# Shaping a minibinder for an acyl carrier protein

Our target was the acyl carrier protein from Roseateles.

Target sequence: MSINNALREVLAETLAIDTERFVAGTPLLGAVPELDSMGVTALIIAMEQRFSIQIADEDVGAQILASMGSLENYVCARLSGWGNA

Starting binder sequence: SNMTPAGKLREIRRQMRVTNRKFRALLADGEEKGTMDDASHHRQFVPLFREAKPLVAAEARVLAEN

Every structure here was predicted, and every verdict on binding came from scoring those modelled interfaces, with nothing measured.

## The helices facing target Met38 and Leu29

We began with Thr19→Tyr + Val56→Tyr. Both original binder residues rested against target Met38, and Val56 also reached target Thr41. Predicted affinity decreased sharply. No reliable bound arrangement emerged, so we could only suspect that one or both rings were too bulky.

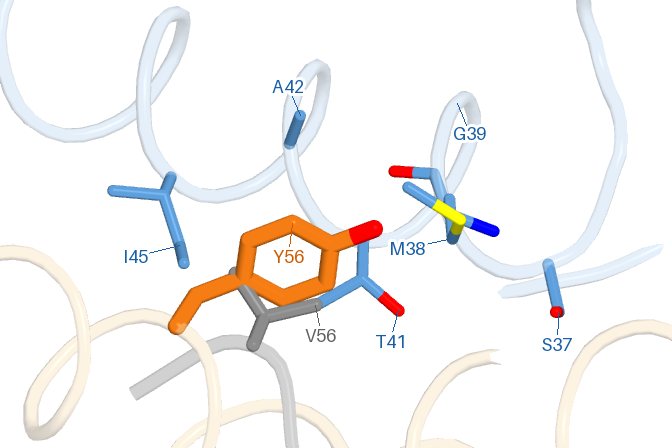
Val56→Tyr is shown near target Met38 and Thr41, with the old side chain gray, the new one orange and target residues blue. Throughout, dashed lines are the polar contacts of just the one model drawn; the text counts only contacts that most of the models share.

Again from the starting sequence came Leu27→Asn + Val46→Arg. The leucine had touched target Leu29, and the valine target Asp57 and Glu58. This candidate was predicted to bind far worse. Its placement was uncertain, leaving no contacts to explain why, but adding a positive charge near two acids had evidently not sufficed.

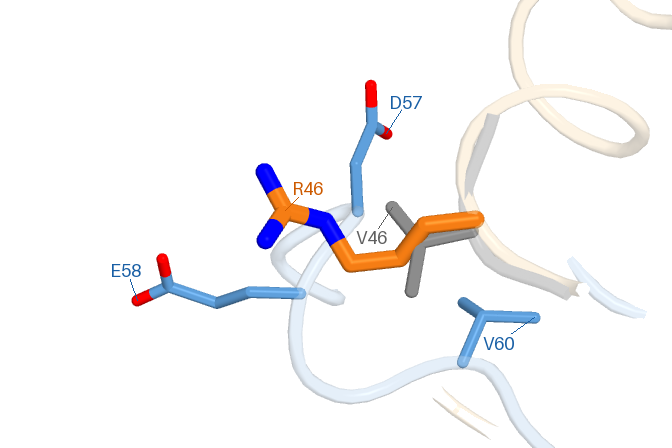
Val46→Arg is shown beside target Asp57, Glu58 and Val60.

Next was Ala52→Met + Ala60→Glu. Binder Ala52 sat against target Ser37 and Met38, while Ala60 had no lasting contact. Predicted affinity increased greatly, and this became the parent sequence, the base for further replacements. Methionine kept both neighbors and added target Thr41, perhaps filling space that alanine left empty. Glutamate made no steady contact, though its contribution could not be separated out. Elsewhere, binder Thr19 let go of target Met38.

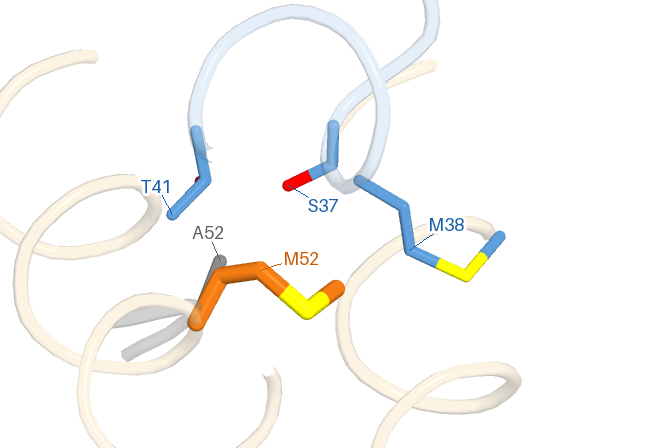
Ala52→Met is shown with target Ser37, Met38 and Thr41.

On that parent came Met16→Ile + Thr19→His. The methionine had leaned on target Met38, and the threonine only grazed target Ser37. The pair was computed to be strongly unfavorable. Histidine gained a hydrogen bond to that serine, but isoleucine lost hold of the target, and binder Phe23 left target Leu29. The new bond probably could not repay the lost nonpolar packing.

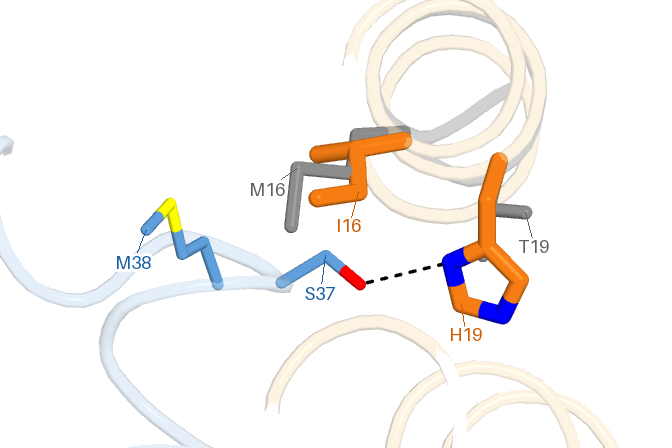
Met16→Ile + Thr19→His is shown with target Ser37 and Met38.

## The second helix and the aromatic center

Pro47→Ala + Pro54→Phe replaced two prolines in the binder's second helix, neither in steady contact with the target. The candidate was predicted to bind better and became the parent sequence. Neither new residue engaged the target, so direct contacts did not explain the gain. Proline lacks the backbone hydrogen that helices use for bonding, and removing one or both may have steadied this helix.

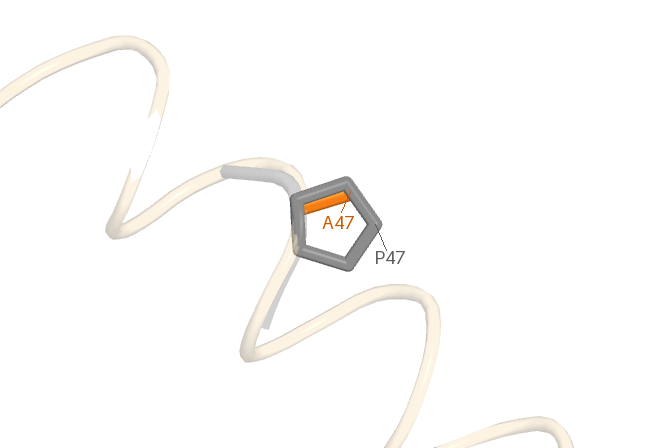
Pro47→Ala is shown, with no target residue near enough to draw.

In His42→Phe + Phe49→Ile, the outgoing histidine had hydrogen-bonded to the backbone of target Glu58, and the outgoing phenylalanine had spanned target Thr41, Ile44, Asp57 and Val60. A large decrease in predicted affinity followed. The new ring touched target Glu58 and Gly61 but could not supply that bond, while isoleucine met target Ser37 and Val40 instead of the old patch. Either loss could have mattered.

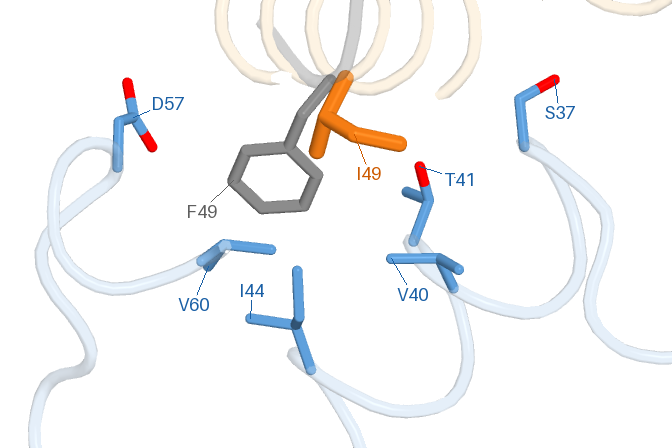
Phe49→Ile is shown among target Ser37, Val40, Thr41, Ile44, Asp57 and Val60.

Over on the first helix, Phe23→Pro + Leu27→Phe changed two residues that touched target Leu29, with Phe23 also covering target Asp36 and Ser37. The result was computed to be highly unfavorable. The new phenylalanine still reached the target leucine, but proline merely brushed the serine. It likely both left a gap and strained the helix.

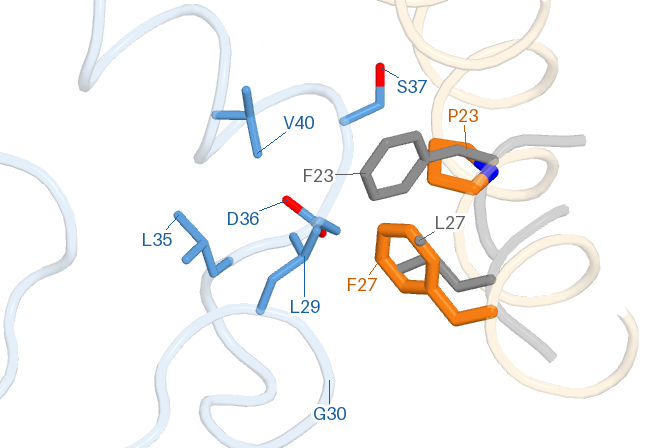
Phe23→Pro + Leu27→Phe is shown near target Leu29, Asp36 and Ser37.

## The connecting loop and the target's acidic patch

Arg14→Glu + Asp37→Gly altered an arginine with no stable target partner and a binder loop aspartate that skimmed target Gln63. Predicted affinity was essentially unchanged, and the parent sequence stayed. Neither replacement made a lasting contact, suggesting that these charges mattered little to the interface.

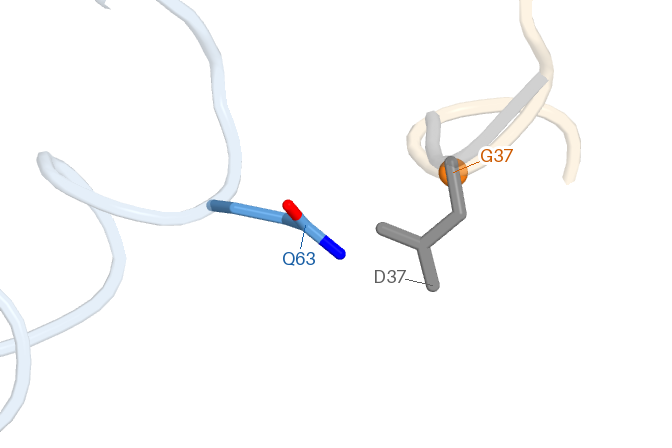
Binder Asp37→Gly is shown beside target Gln63.

Then came Leu27→Tyr + Val46→Thr, where leucine had met target Leu29 and valine had met target Asp57 and Glu58. This candidate was predicted to bind about as well as its parent and was not kept. Tyrosine retained the leucine contact and added target Gly30. Threonine left the glutamate but hydrogen-bonded to the backbone of target Val60. A ring able to pack and a side chain of valine's size seemed adequate substitutes.

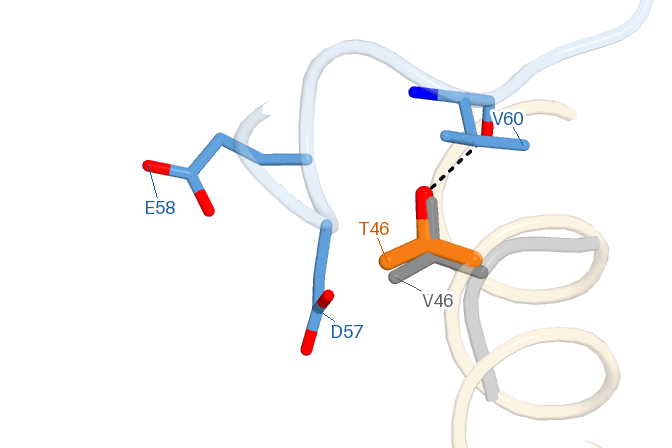
Val46→Thr is shown with target Asp57, Glu58 and Val60.

Leu48→Gln + Phe49→Arg replaced a leucine that hardly reached target Ser37, along with the ring lying across target Thr41, Ile44, Asp57 and Val60. Predicted affinity decreased steeply. Glutamine remained marginal, while arginine formed a salt bridge with the aspartate but lost the threonine and isoleucine. A charge pair was probably poor compensation for covering this partly nonpolar patch.

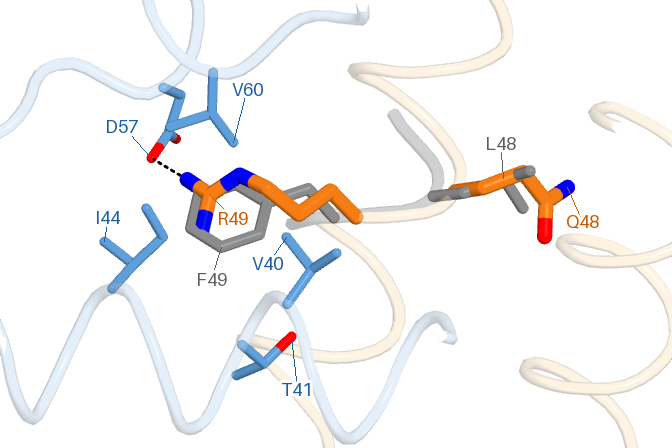
Leu48→Gln + Phe49→Arg is shown near target Thr41, Ile44, Asp57 and Val60.

## Around target Asp36 and Ser37

That brought us to Asn20→Gly + Met52→Tyr. Asparagine had hydrogen-bonded to target Asp36 and the backbone of target Ser37, while methionine touched target Ser37, Met38 and Thr41. The candidate was predicted to bind much worse. Tyrosine kept methionine's partners, but glycine lost the hydrogen bonds. That loss was the likelier cause, although tyrosine's bulk could also have contributed.

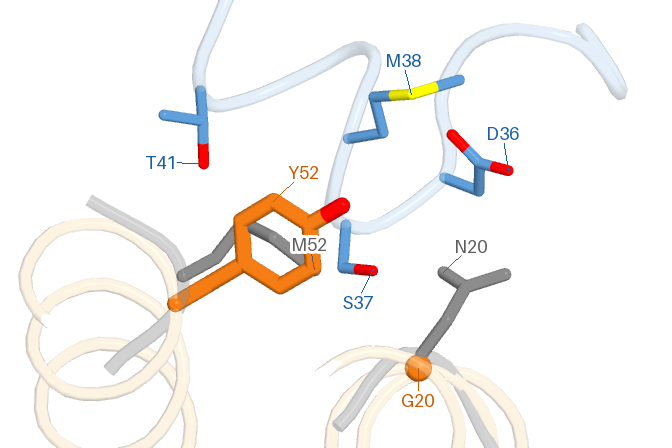
Asn20→Gly + Met52→Tyr is shown with target Asp36, Ser37, Met38 and Thr41.

With Phe23→Val + Arg24→Gln, the changes fell on the ring against target Leu29, Asp36 and Ser37, and on an arginine salt-bridged to that aspartate. Predicted affinity decreased. Valine reached only the serine, glutamine had no steady partner, and binder Asn20 lost its hydrogen bond to the aspartate. The grip around target Asp36 had apparently loosened from several sides.

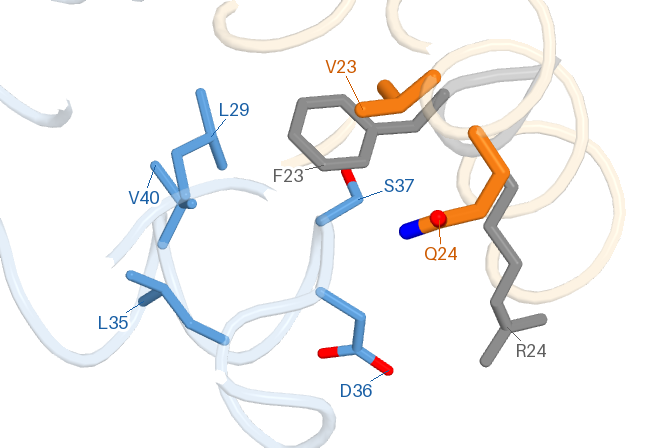
Phe23→Val + Arg24→Gln is shown near target Leu29, Asp36 and Ser37.

Asn20→Tyr + Arg50→Lys involved two polar sites: asparagine bonded to target Asp36 and Ser37, and arginine paired with target Asp57 and Glu58. The combination was computed to be very unfavorable. The complex could not be modelled with confidence. Because lysine preserved the charge, the large ring in asparagine's place was the more plausible culprit.

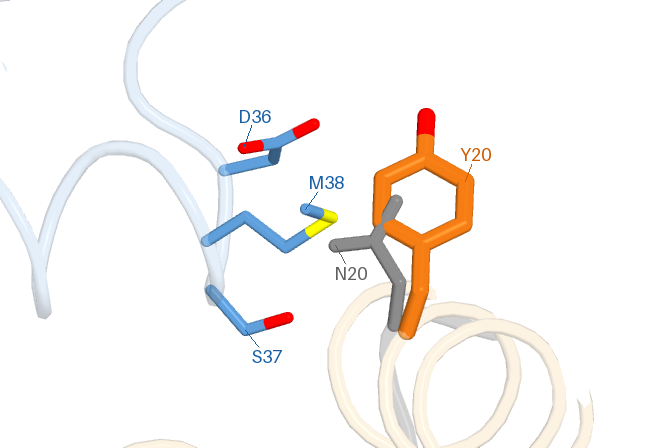
Asn20→Tyr is shown beside target Asp36, Ser37 and Met38.

In Arg24→Glu + Leu48→Trp, the arginine had paired with target Asp36, and the leucine had lightly touched target Ser37. Here predicted affinity decreased greatly. Tryptophan gained a hydrogen bond to the serine and contact with target Val40. Glutamate, however, scarcely met the aspartate, and binder Asn20 lost it too. Repulsion between like charges may have outweighed the added packing.

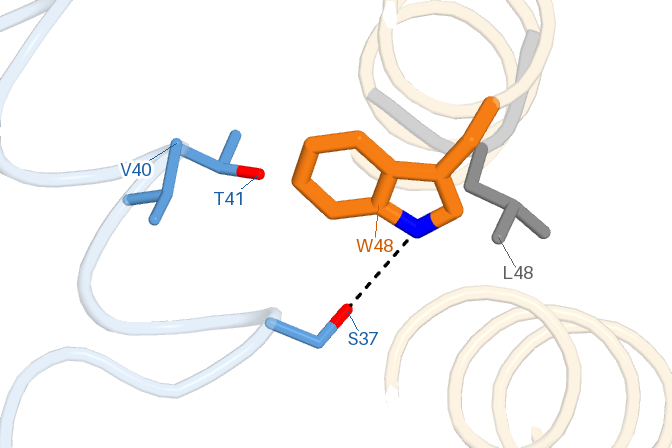
Leu48→Trp is shown with target Ser37, Val40 and Thr41.

## The central phenylalanines and the periphery

Phe23→Lys + Phe49→Tyr changed two binder rings, the first against target Leu29, Asp36 and Ser37, the second across the patch around target Ile44 and Val60. This pair was predicted to bind far worse. Lysine hydrogen-bonded to the aspartate's backbone but abandoned the leucine, while tyrosine kept the old contacts and added target Val40. Lost leucine packing seemed a likely cause, though burying a charge or hydroxyl could also have been costly.

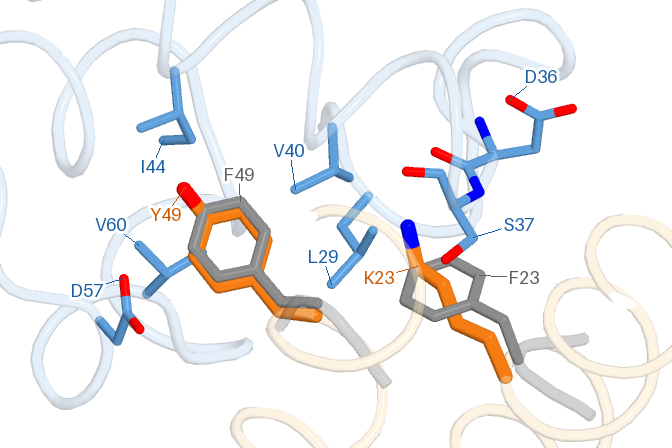
Phe23→Lys + Phe49→Tyr is shown among target Leu29, Asp36, Val40, Ile44 and Val60.

Met3→Leu + Asp37→Gly concerned binder loop residues, the methionine without a regular partner and the aspartate just brushing target Gln63. The computed effect was roughly neutral, so the parent sequence was retained. Leucine made no steady contact and glycine still grazed the glutamine, again suggesting that this aspartate was dispensable.

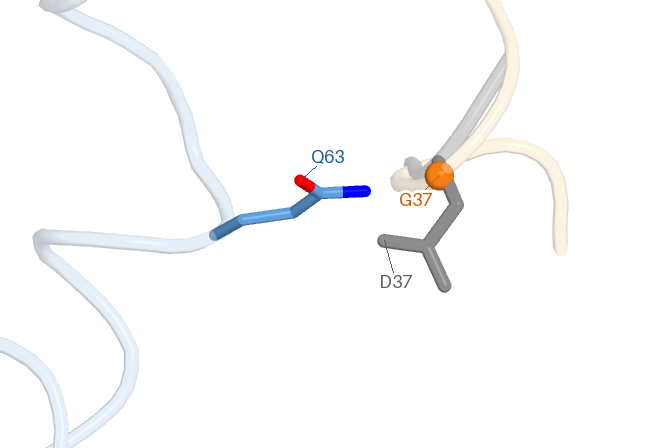
Binder Asp37→Gly is shown near target Gln63.

Leu27→Gln + Phe49→Gln put amides where leucine had met target Leu29 and phenylalanine had covered target Thr41, Ile44, Asp57 and Val60. The decrease in predicted affinity was large. With no dependable structure to inspect, we could only infer that polar groups suited one or both of these oily surfaces poorly.

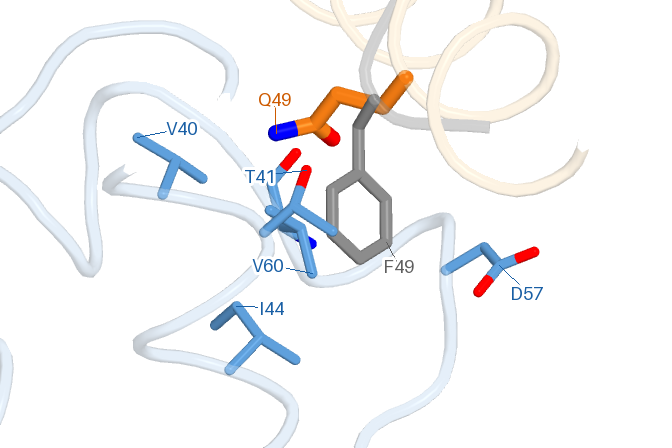
Phe49→Gln, overlaid on the parent's pose, is shown near target Thr41, Ile44, Asp57 and Val60.

Phe23→Thr + Arg50→His exchanged the ring on target Leu29, Asp36 and Ser37, and the arginine bridging target Asp57 and Glu58. The candidate was predicted to bind much worse. Threonine missed the leucine, and histidine, shorter than arginine and mostly uncharged, made neither salt bridge. Lost packing and lost charge pairing may both have contributed.

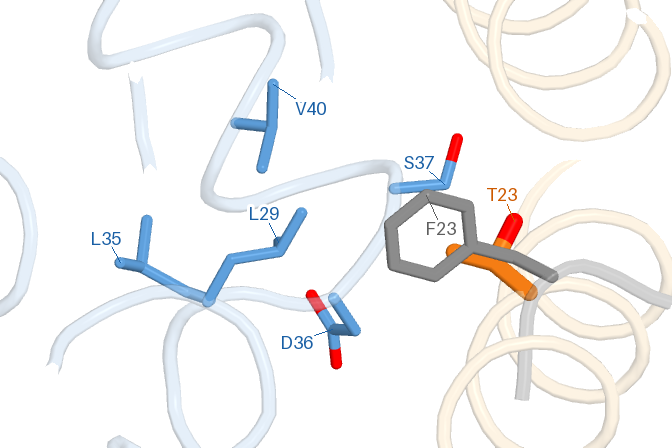
Phe23→Thr is shown beside target Leu29, Asp36 and Ser37.

## The whole interface

The best design carried Pro47→Ala + Ala52→Met + Pro54→Phe + Ala60→Glu. Its interface was modelled confidently, and it was predicted to bind far better than the start.

Final binder sequence: SNMTPAGKLREIRRQMRVTNRKFRALLADGEEKGTMDDASHHRQFVALFREMKFLVAAEERVLAEN

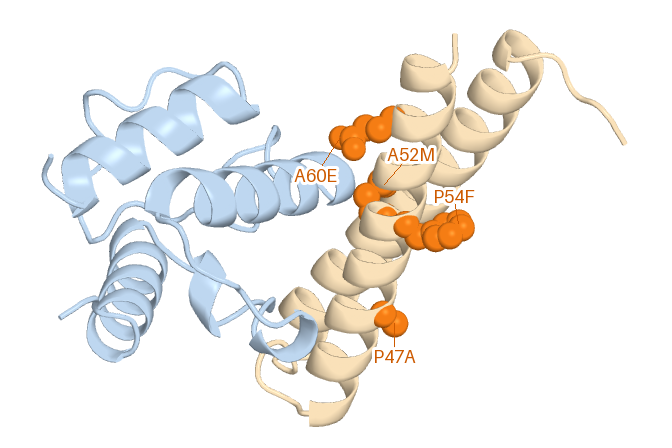
The final complex is shown with the target pale blue, the binder pale orange and side chains that differ from the start as orange spheres.

So what did this target want? The predictions favored a nonpolar center, with binder Phe23 against target Leu29 and binder Phe49 across target Ile44 and Val60. Binder Phe45, never replaced, also packed there. Around that center, they favored matched polar partners: binder Asn20 and Arg24 at target Asp36, binder His42 at the backbone of target Glu58, and positively charged binder Arg50 and Lys53 at target Asp57.

They also favored designs with a long, flexible methionine at binder position 52 and no prolines at 47 and 54, although paired replacements left individual credit uncertain. Tyrosine at binder position 27 with threonine at 46 was tolerated, as was glycine at 37. The predictions argued against shrinking or charging the central rings, stripping binder Asn20 of its hydrogen bonds, or removing positive charge opposite the target's acids, even when a new contact appeared in exchange.